Reading the interface between an antibody and ribosomal protein bL17

The starting design is an antibody Fv that sits across the helices and loops of its target, large ribosomal subunit protein bL17 from a Clostridiales bacterium.

Target sequence, possibly a single domain: MFGKRKLGKTSAQRKAMLRQQVTDFLRDGKLETTYTRAKEVQPIAEKMIGLAKKGGLANYRNALSFITDEDVAKMLFDETSKKYAERNGGYTRVTRIGVRRGDAAEMAVIELV

Starting design: VH: QVQLVQSGAEVKKPGSSVKVSCKASGGLVSIGGVSWVRQAPGQGLEWMGWIDSMLRDINYAQKFQGRVIITADESSNTAYMELNSLKSEDTAVYYCAKLSRRINTGSIPSDQFAFDIWGQGTMVTVSS VL: DIVLTQTPLSLPVSLGDQASISCRSSQSLLHSDGNTYLHWYLQKPGQSPKLLIYKVSNRFSGVPDRFSGSGSGTDFTLKISRVEAEDLGVYFCSQVDEDDIITFGAGTKLELK

This is the structural model for those sequences.
């Protein structure tokens, strides 16, 4: 049995895109994408913030195993985590912003709260 | 460093099931894929399937589809492989291994899709 | 599934010999991302497999430079320039296809004459 394709992409292509989108989101604090994609990014981004709150070298290396930009991982551990020191979960919000004209895809913004 | 420690050896009868555990330490089971590979005595390596719970991705080798269930429990940091309807041909050492998303700190990190960390193996013997 | 055919299945050597092990795939291993996910493992007696070479030619951490990998498309080679006693064991090639299906070669046993 060949391939389990989702969204017209191979599994490897889908994972690479998701890794990059999570990295971009954590860098910018905001990402506009399809609603489906935002709901995939959200749990991963929250897990990365959770690692950063715990801190330490082991958690930092775990975050680096996913995040493609080391400067983003450093910012996550040095700066972003402090915003959520007193918060347990719920670090992100997904807001639907209507449909895209070309293919009518439901669009959303994911943001750090 | 990340380590994978597997449950102990098991002796099973044909028709029964076995569930092997793979506990991670020094890293999270949910980050990076965990794969299961078996090796019958004197034989080569046979990939059974994998799970990446963070990406919600589960994949089974066709040979084991319908007989194998691979899961991960984030709270215990443990992956599991359950093989049902055991036959004598299922006698093997069962390994868990992490599928690396990033091997060594390079200039541009990327998925490498290699097994860089292996558990110690679990012998499962199926005999009547 | 992609079949990997290793030759030879048994390779008797003297210490200090050069050794060459072949892995041939049933179809091209070149992915759409430009990478080839062909890896080599060494399993010493009584041990778990250990990663040796990843993505055709990259030595894993701690692997001596007497090991080298090469190849493209369907034909791949692992070479050992001077065999040492610690190199004895079974060598496996493996591949990951674009749908994350993994297969192994049958193994090549490197053993003393």
């Amino acid at each position: 049995m060949f391939g389990k394709r989702k969204l017209g992409k191979t599994s490897a292509q889908r994972k690479a895109m998701l890794r990059q989108q999570v990295t971009d989101f954590l860098r910018d604090g905001k990402l506009e994408t399809t609603y489906t994609r935002a709901k995939e990014v959200q749990p991963i981004a929250e897990k990365m913030i959770g690692l950063a709150k715990k801190g330490g070298l082991a958690n930092y290396r775990n975050a680096l195993s996913f995040i493609t930009d080391e400067d983003v991982a450093k910012m996550l551990f040095d700066e972003t985590s402090k915003k959520y020191a007193e918060r347990n979960g719920g670090y992100t919000r997904v807001t639907r912003i209507g449909v895209r004209r070309g293919d009518a895809a439901e669009m959303a913004v994911i943001e750090l709260v | 460093q990340v380590q994978l420690v597997q449950s102990g050896a098991e002796v099973k009868k044909p028709g029964s099931s076995v569930k092997v555990s793979c506990k991670a330490s020094g890293g999270l089971v949910s980050i990076g894929g965990v794969s299961w590979v078996r090796q019958a005595p004197g034989q080569g390596l046979e990939w059974m399937g994998w799970i990446d719970s963070m990406l919600r991705d589960i994949n089974y080798a066709q040979k084991f589809q319908g007989r194998v269930i691979i899961t991960a429990d984030e709270s215990s940091n443990t992956a599991y492989m359950e093989l049902n309807s055991l036959k004598s041909e299922d006698t093997a050492v069962y390994y868990c291994a992490k599928l690396s998303r990033r091997i060594n700190t390079g200039s541009i990190p990327s998925d490498q899709f290699a097994f860089d960390i292996w558990g110690q193996g679990t012998m499962v013997t199926v005999s009547s | 599934d992609i079949v990997l055919t290793q030759t030879p299945l048994s390779l008797p050597v003297s210490l200090g010999d050069q050794a060459s092990i072949s892995c041939r795939s049933s179809q091209s291993l070149l992915h759409s991302d430009g990478n080839t996910y062909l890896h080599w493992y060494l399993q010493k007696p009584g041990q778990s497999p250990k990663l040796l070479i990843y993505k055709v030619s990259n030595r894993f951490s701690g692997v001596p430079d007497r090991f080298s990998g090469s190849g493209s498309g369907t034909d791949f080679t692992l070479k050992i320039s001077r065999v040492e006693a610690e190199d004895l064991g079974v060598y496996f090639c493996s591949q990951v296809d674009e749908d994350d299906i993994i297969t192994f070669g049958a193994g090549t046993k490197l053993e003393l004459k």

Every structure and outcome here is a computed prediction, not a laboratory measurement. Numbering is sequential along each chain. Antibody residues are marked heavy or light, and unmarked residues belong to the target.

In CDR-H2, heavy M54 rests against I44, K47, M48 and F66, and heavy L55 against K15, L18 and F66. Heavy D57 and light D100 form salt bridges with K15, heavy D111 with R19, and heavy E74 with K47. Each trial edits the baseline, the best design so far, and is compared with it.

Is heavy M54I with heavy P109L an upgrade? No, a large predicted downgrade. Heavy M54 lies along I44, K47, M48 and F66, while heavy P109 in CDR-H3 meets T68. The variant cannot be placed reliably, so its contacts are unknown. Branched isoleucine may fit less well than flexible methionine, or losing proline may loosen the loop.

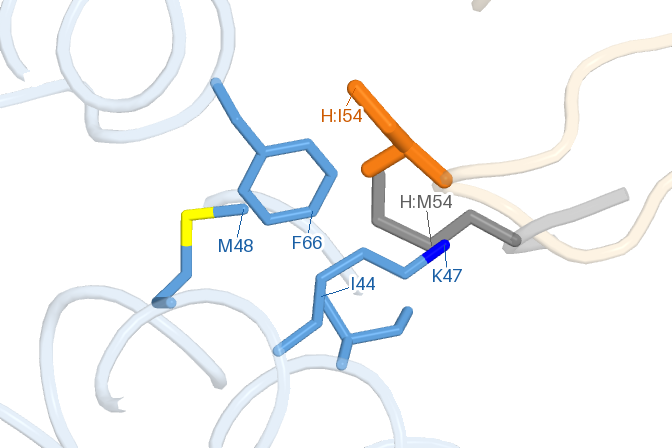
Heavy M54I beside target I44, K47, M48 and F66, with the old side chain gray, the new one orange and target residues blue. Each close-up shows one of several predicted models, with close polar atoms joined by dashes; the description keeps to bonds found in a majority of the models.

Judge the variant with heavy G32D, M54I and R101T: does predicted binding drop? Yes, sharply, and no dependable pose emerges. Heavy G32 in CDR-H1 has no lasting contact, but aspartate adds bulk and charge there. Heavy R101 in CDR-H3 leans on R19 despite their like charges, and any relief from removing it fails to rescue this combination.

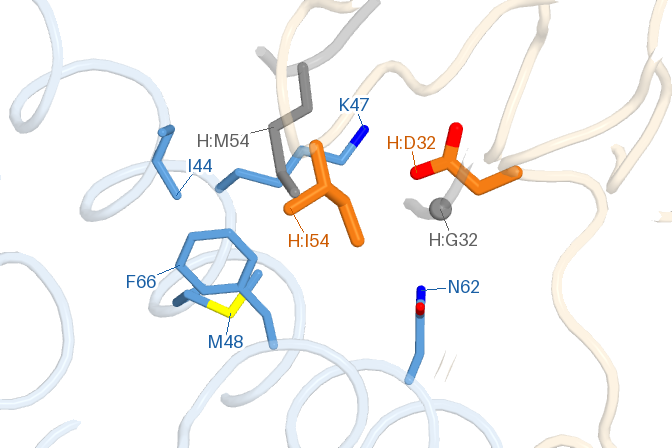
Heavy M54I and G32D with target I44, K47, M48, N62 and F66.

In short, what is the expected effect of heavy D57W with light D99N? They are expected to diminish binding, and the pose becomes uncertain. Tryptophan cannot keep heavy D57's salt bridge to K15. Light D99 in CDR-L3 only grazes the target's N-terminal stretch, including K4 and R5. Both edits remove negative charge near basic residues, a plausible cost.

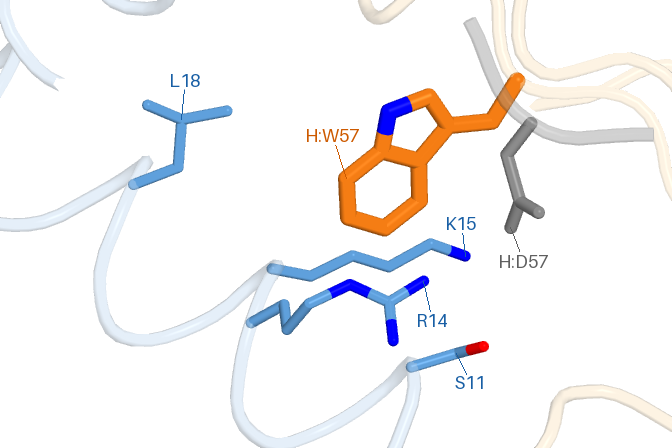
Heavy D57W with target S11, R14, K15 and L18.

Would heavy L55F, R102N and I108L hurt the binder's grip? Yes, they are predicted to weaken it, leaving no trustworthy pose. Phenylalanine enlarges the side chain facing K15, L18 and F66. Asparagine may be too short to copy heavy R102's hydrogen bond from CDR-H3 to the L64 backbone, while heavy I108 has no regular contact to lose. These effects cannot be separated.

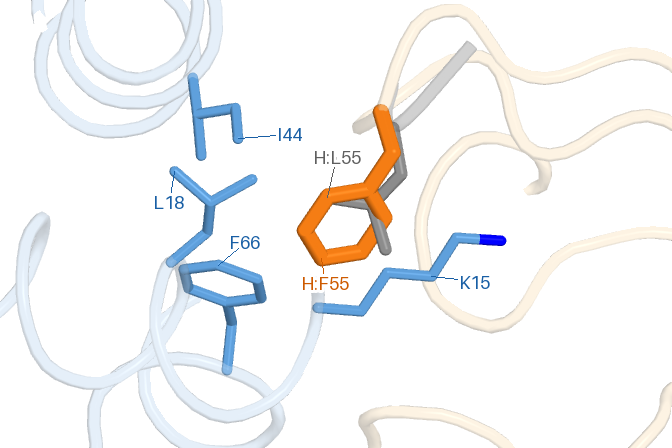
Heavy L55F with target K15, L18, I44 and F66.

Are heavy G26L, heavy L55I and light D100G together expected to enhance or reduce affinity? They are expected to reduce it greatly, with the placement unresolved. Glycine removes light D100's hydrogen bond to S11 and salt bridge to K15. Isoleucine changes the shape presented to L18 and F66, and heavy G26, which has no persistent contact, could matter through CDR-H1's conformation.

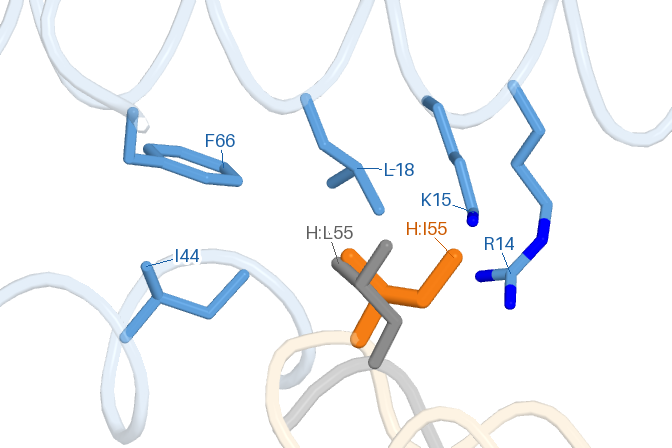
Heavy L55I with target R14, K15, L18, I44 and F66.

Is the set of heavy L28F, light S32R and light E98D an upgrade? No, a steep predicted downgrade, without a reliable pose. In the baseline, heavy L28 brushes L51 and N62, light S32 hydrogen-bonds to Q13, and light E98 meets T10 and the S11 backbone. A long, positive arginine in CDR-L1 may suit this basic region poorly, though nothing isolates it.

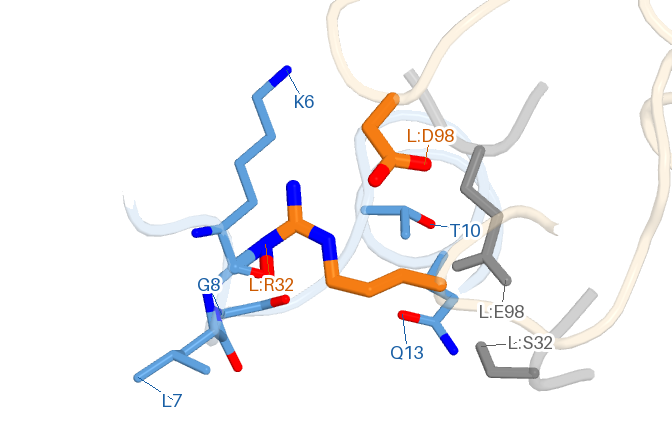
Light E98D and S32R with target K6, L7, G8, T10 and Q13.

Judge heavy R56V, heavy R102F and light E98I: does predicted binding drop? Yes, it drops, and the new contacts cannot be read. Heavy R56 only skims P43. Phenylalanine cannot supply a side-chain hydrogen bond to L64 in place of heavy R102, and isoleucine removes an acid beside T10. Either loss might contribute.

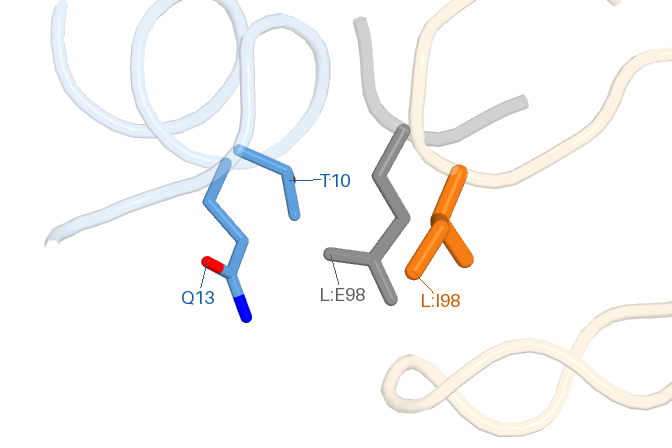
Light E98I with target T10 and Q13.

Briefly, what should heavy L55F with light E98D do? They are expected to enhance binding. Heavy F55 keeps leucine's partners, K15, L18 and F66, and its larger ring may fill that site better. Light D98 still meets T10 but loses the backbone hydrogen bond to S11. Elsewhere, heavy D52 gains a salt bridge to K15 as light D100 loses its own, and heavy M54 leaves M48.

Both edits appeared earlier in losing combinations, so a losing set need not condemn each member. Neither can claim this gain alone, and both enter the baseline.

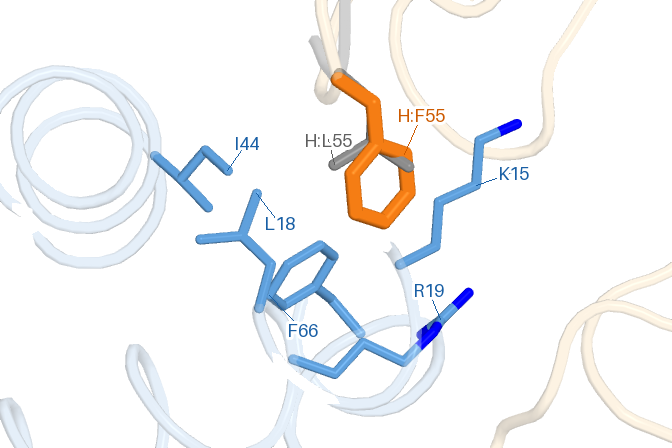
Heavy L55F with target K15, L18, R19, I44 and F66.

Would heavy M54I, N104F and T105I hurt the grip? Yes, modelled binding weakens. Heavy I54 keeps methionine's contacts with I44, K47 and F66, and the two CDR-H3 positions make no lasting contact before or after. The pose moves, however. Despite new contacts with P43, S65 and A12, heavy D111 loses its salt bridge to R19 and heavy F113 leaves A12, which may explain the decline.

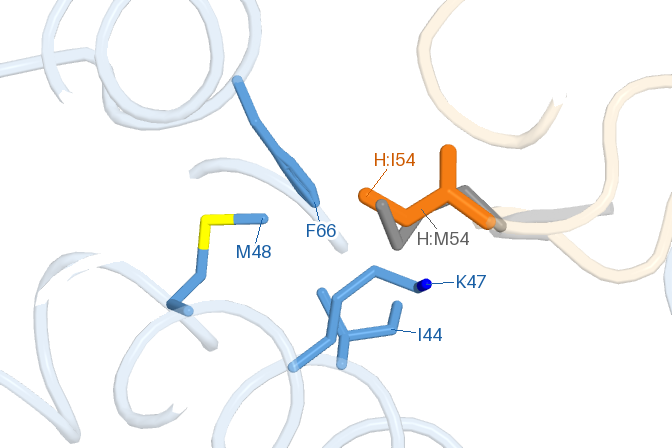
Heavy M54I with target I44, K47, M48 and F66.

Is heavy F55S with light S32N expected to enhance or reduce affinity? It is expected to reduce it severely, and no convincing pose remains. Light S32 now only grazes T10 and Q13, so the likelier cause is replacing the ring against K15, L18 and F66 with a small, polar serine.

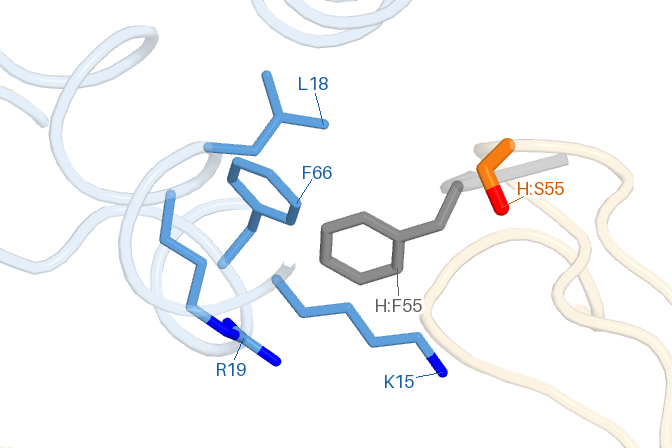
Heavy F55S laid onto the baseline's pose, with target K15, L18, R19 and F66.

Do heavy I31P, heavy D111T and light D98G make an upgrade? No, a major predicted downgrade, with the placement in doubt. Proline could distort CDR-H1 where heavy I31 meets N62. Threonine lacks the charge for heavy D111's salt bridge to R19, and glycine strips away the side chain beside T10. Any of these could be responsible.

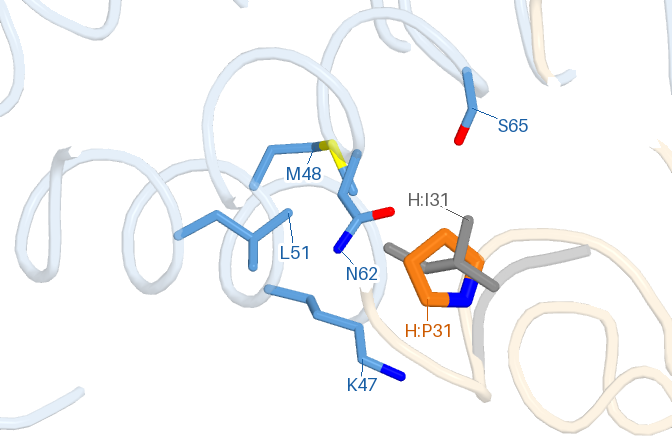
Heavy I31P with target K47, M48, L51, N62 and S65.

Judge heavy D52G, heavy R102L and light Y37I: does predicted binding drop? Yes, a long way, and the pose is unresolved. The heavy edits remove the groups that bond to K15 and the L64 backbone, while light Y37 has only a glancing contact with A12. Losing those polar anchors together is a reasonable explanation.

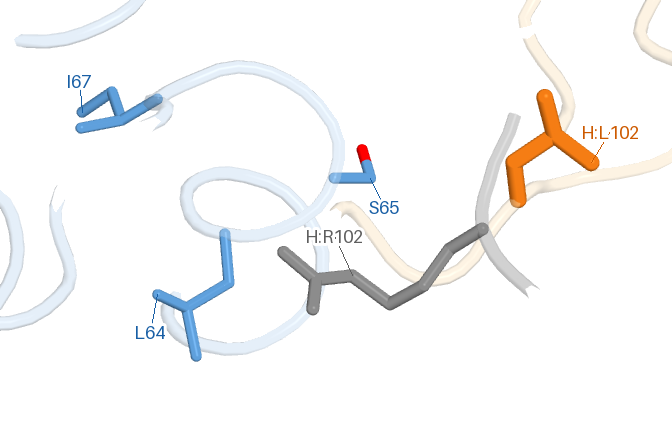
Heavy R102L with target L64, S65 and I67.

What is expected of heavy D52L, heavy F55N and light S32R? They should greatly diminish binding, and the variant has no dependable placement. CDR-H2 gets a hydrophobic residue where an acid paired with K15, and a polar one against L18 and F66. Both look mismatched, and the new arginine adds positive charge near an already basic surface.

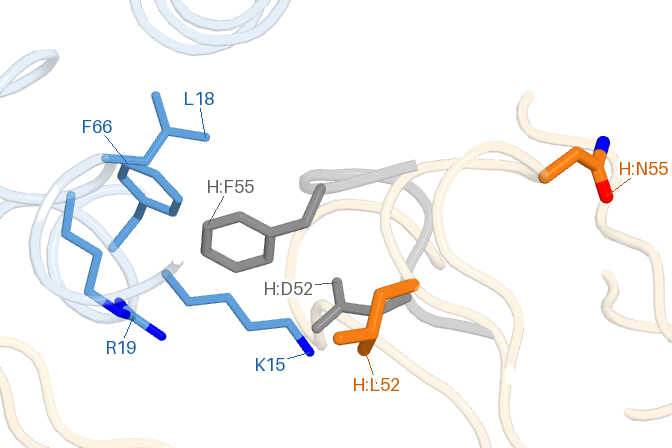
Heavy F55N and D52L laid onto the baseline's pose, with target K15, L18, R19 and F66.

Would heavy D52Q, heavy F55Q and light D98Y hurt the grip? Yes, the predicted loss is large, again with an uncertain pose. Glutamine can hydrogen-bond, but it offers neither aspartate's charge to K15 nor phenylalanine's nonpolar face to L18 and F66. Tyrosine may also crowd T10.

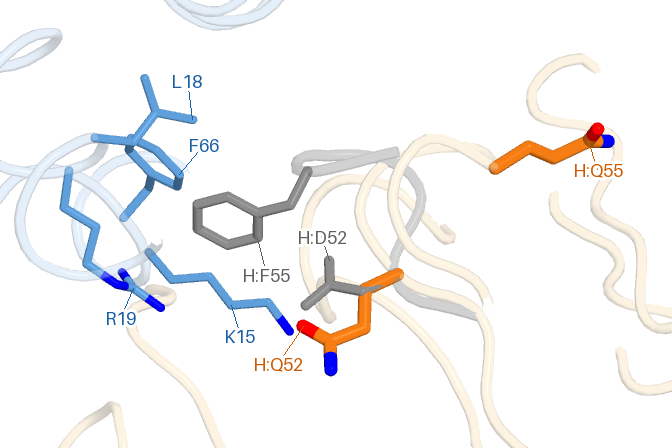
Heavy F55Q and D52Q laid onto the baseline's pose, with target K15, L18, R19 and F66.

Are heavy F55L, light D99I and light D100E expected to enhance or reduce affinity? They are expected to reduce it. Heavy L55 keeps the ring's partners and adds a backbone hydrogen bond to R14. Light I99, whose aspartate only brushed K4, reaches R5, K6 and G8. Light E100 goes from grazing S11 to bonding with K15 and the A12 backbone. Yet the pose shifts, parting heavy D52 from K15 and heavy F113 from A12. Those losses or the missing ring may outweigh the additions.

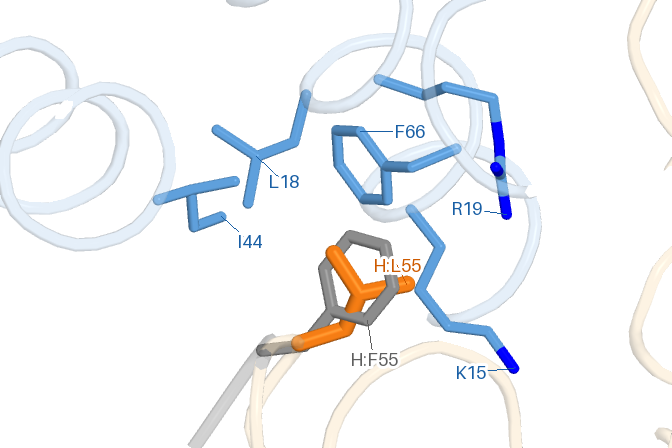
Heavy F55L with target K15, L18, R19, I44 and F66.

Is the set of heavy L28Y, heavy D111E and light H31Y an upgrade? Yes, a large predicted upgrade. Heavy Y28 keeps leucine's contact with N62, adds L51 and hydrogen-bonds to N59, a mixed surface that suits a ring with a hydroxyl. The longer heavy E111 preserves the R19 salt bridge and also lies against A12 and K15. Light Y31 meets K9, where histidine met T10. The pose shifts, no edit can be credited alone, and all are carried forward.

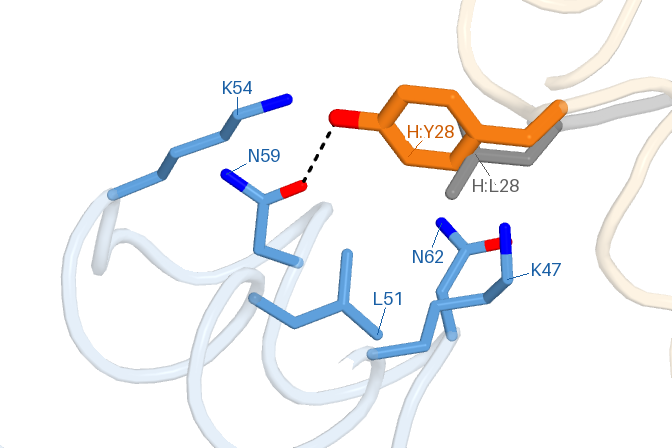
Heavy L28Y with target K47, L51, K54, N59 and N62.

This last variant is the best overall, carrying heavy L28Y, L55F and D111E with light H31Y and E98D. It is predicted to bind far better than the start, with moderate confidence in the interface.

Final design: VH: QVQLVQSGAEVKKPGSSVKVSCKASGGYVSIGGVSWVRQAPGQGLEWMGWIDSMFRDINYAQKFQGRVIITADESSNTAYMELNSLKSEDTAVYYCAKLSRRINTGSIPSEQFAFDIWGQGTMVTVSS VL: DIVLTQTPLSLPVSLGDQASISCRSSQSLLYSDGNTYLHWYLQKPGQSPKLLIYKVSNRFSGVPDRFSGSGSGTDFTLKISRVEAEDLGVYFCSQVDDDDIITFGAGTKLELK

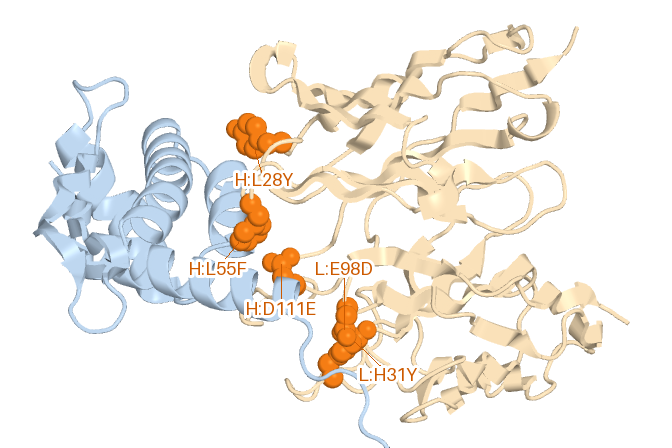
The whole final complex, with the target pale blue, the binder pale orange and side chains that differ from the start as orange spheres.

The predictions favor a hydrophobic core ringed by acids. Heavy M54 and F55 cover I44, L18 and F66, while acids at heavy 52 and 57 meet K15, heavy E111 meets R19, and heavy E74 meets K47. At the edges, they favor tyrosine at heavy 28 by L51, N59 and N62, and arginine at heavy 102, which bonds to the L64 backbone and, in the final design, E70. Light Y31 and D100 give K9 an aromatic face and a countercharge.

They disfavor sets that make heavy 55 polar, put isoleucine at heavy 54, replace heavy R102, put arginine at light 32, or remove the acids facing K15 and R19. Because every trial combines edits, these preferences remain inferences from the company each edit keeps.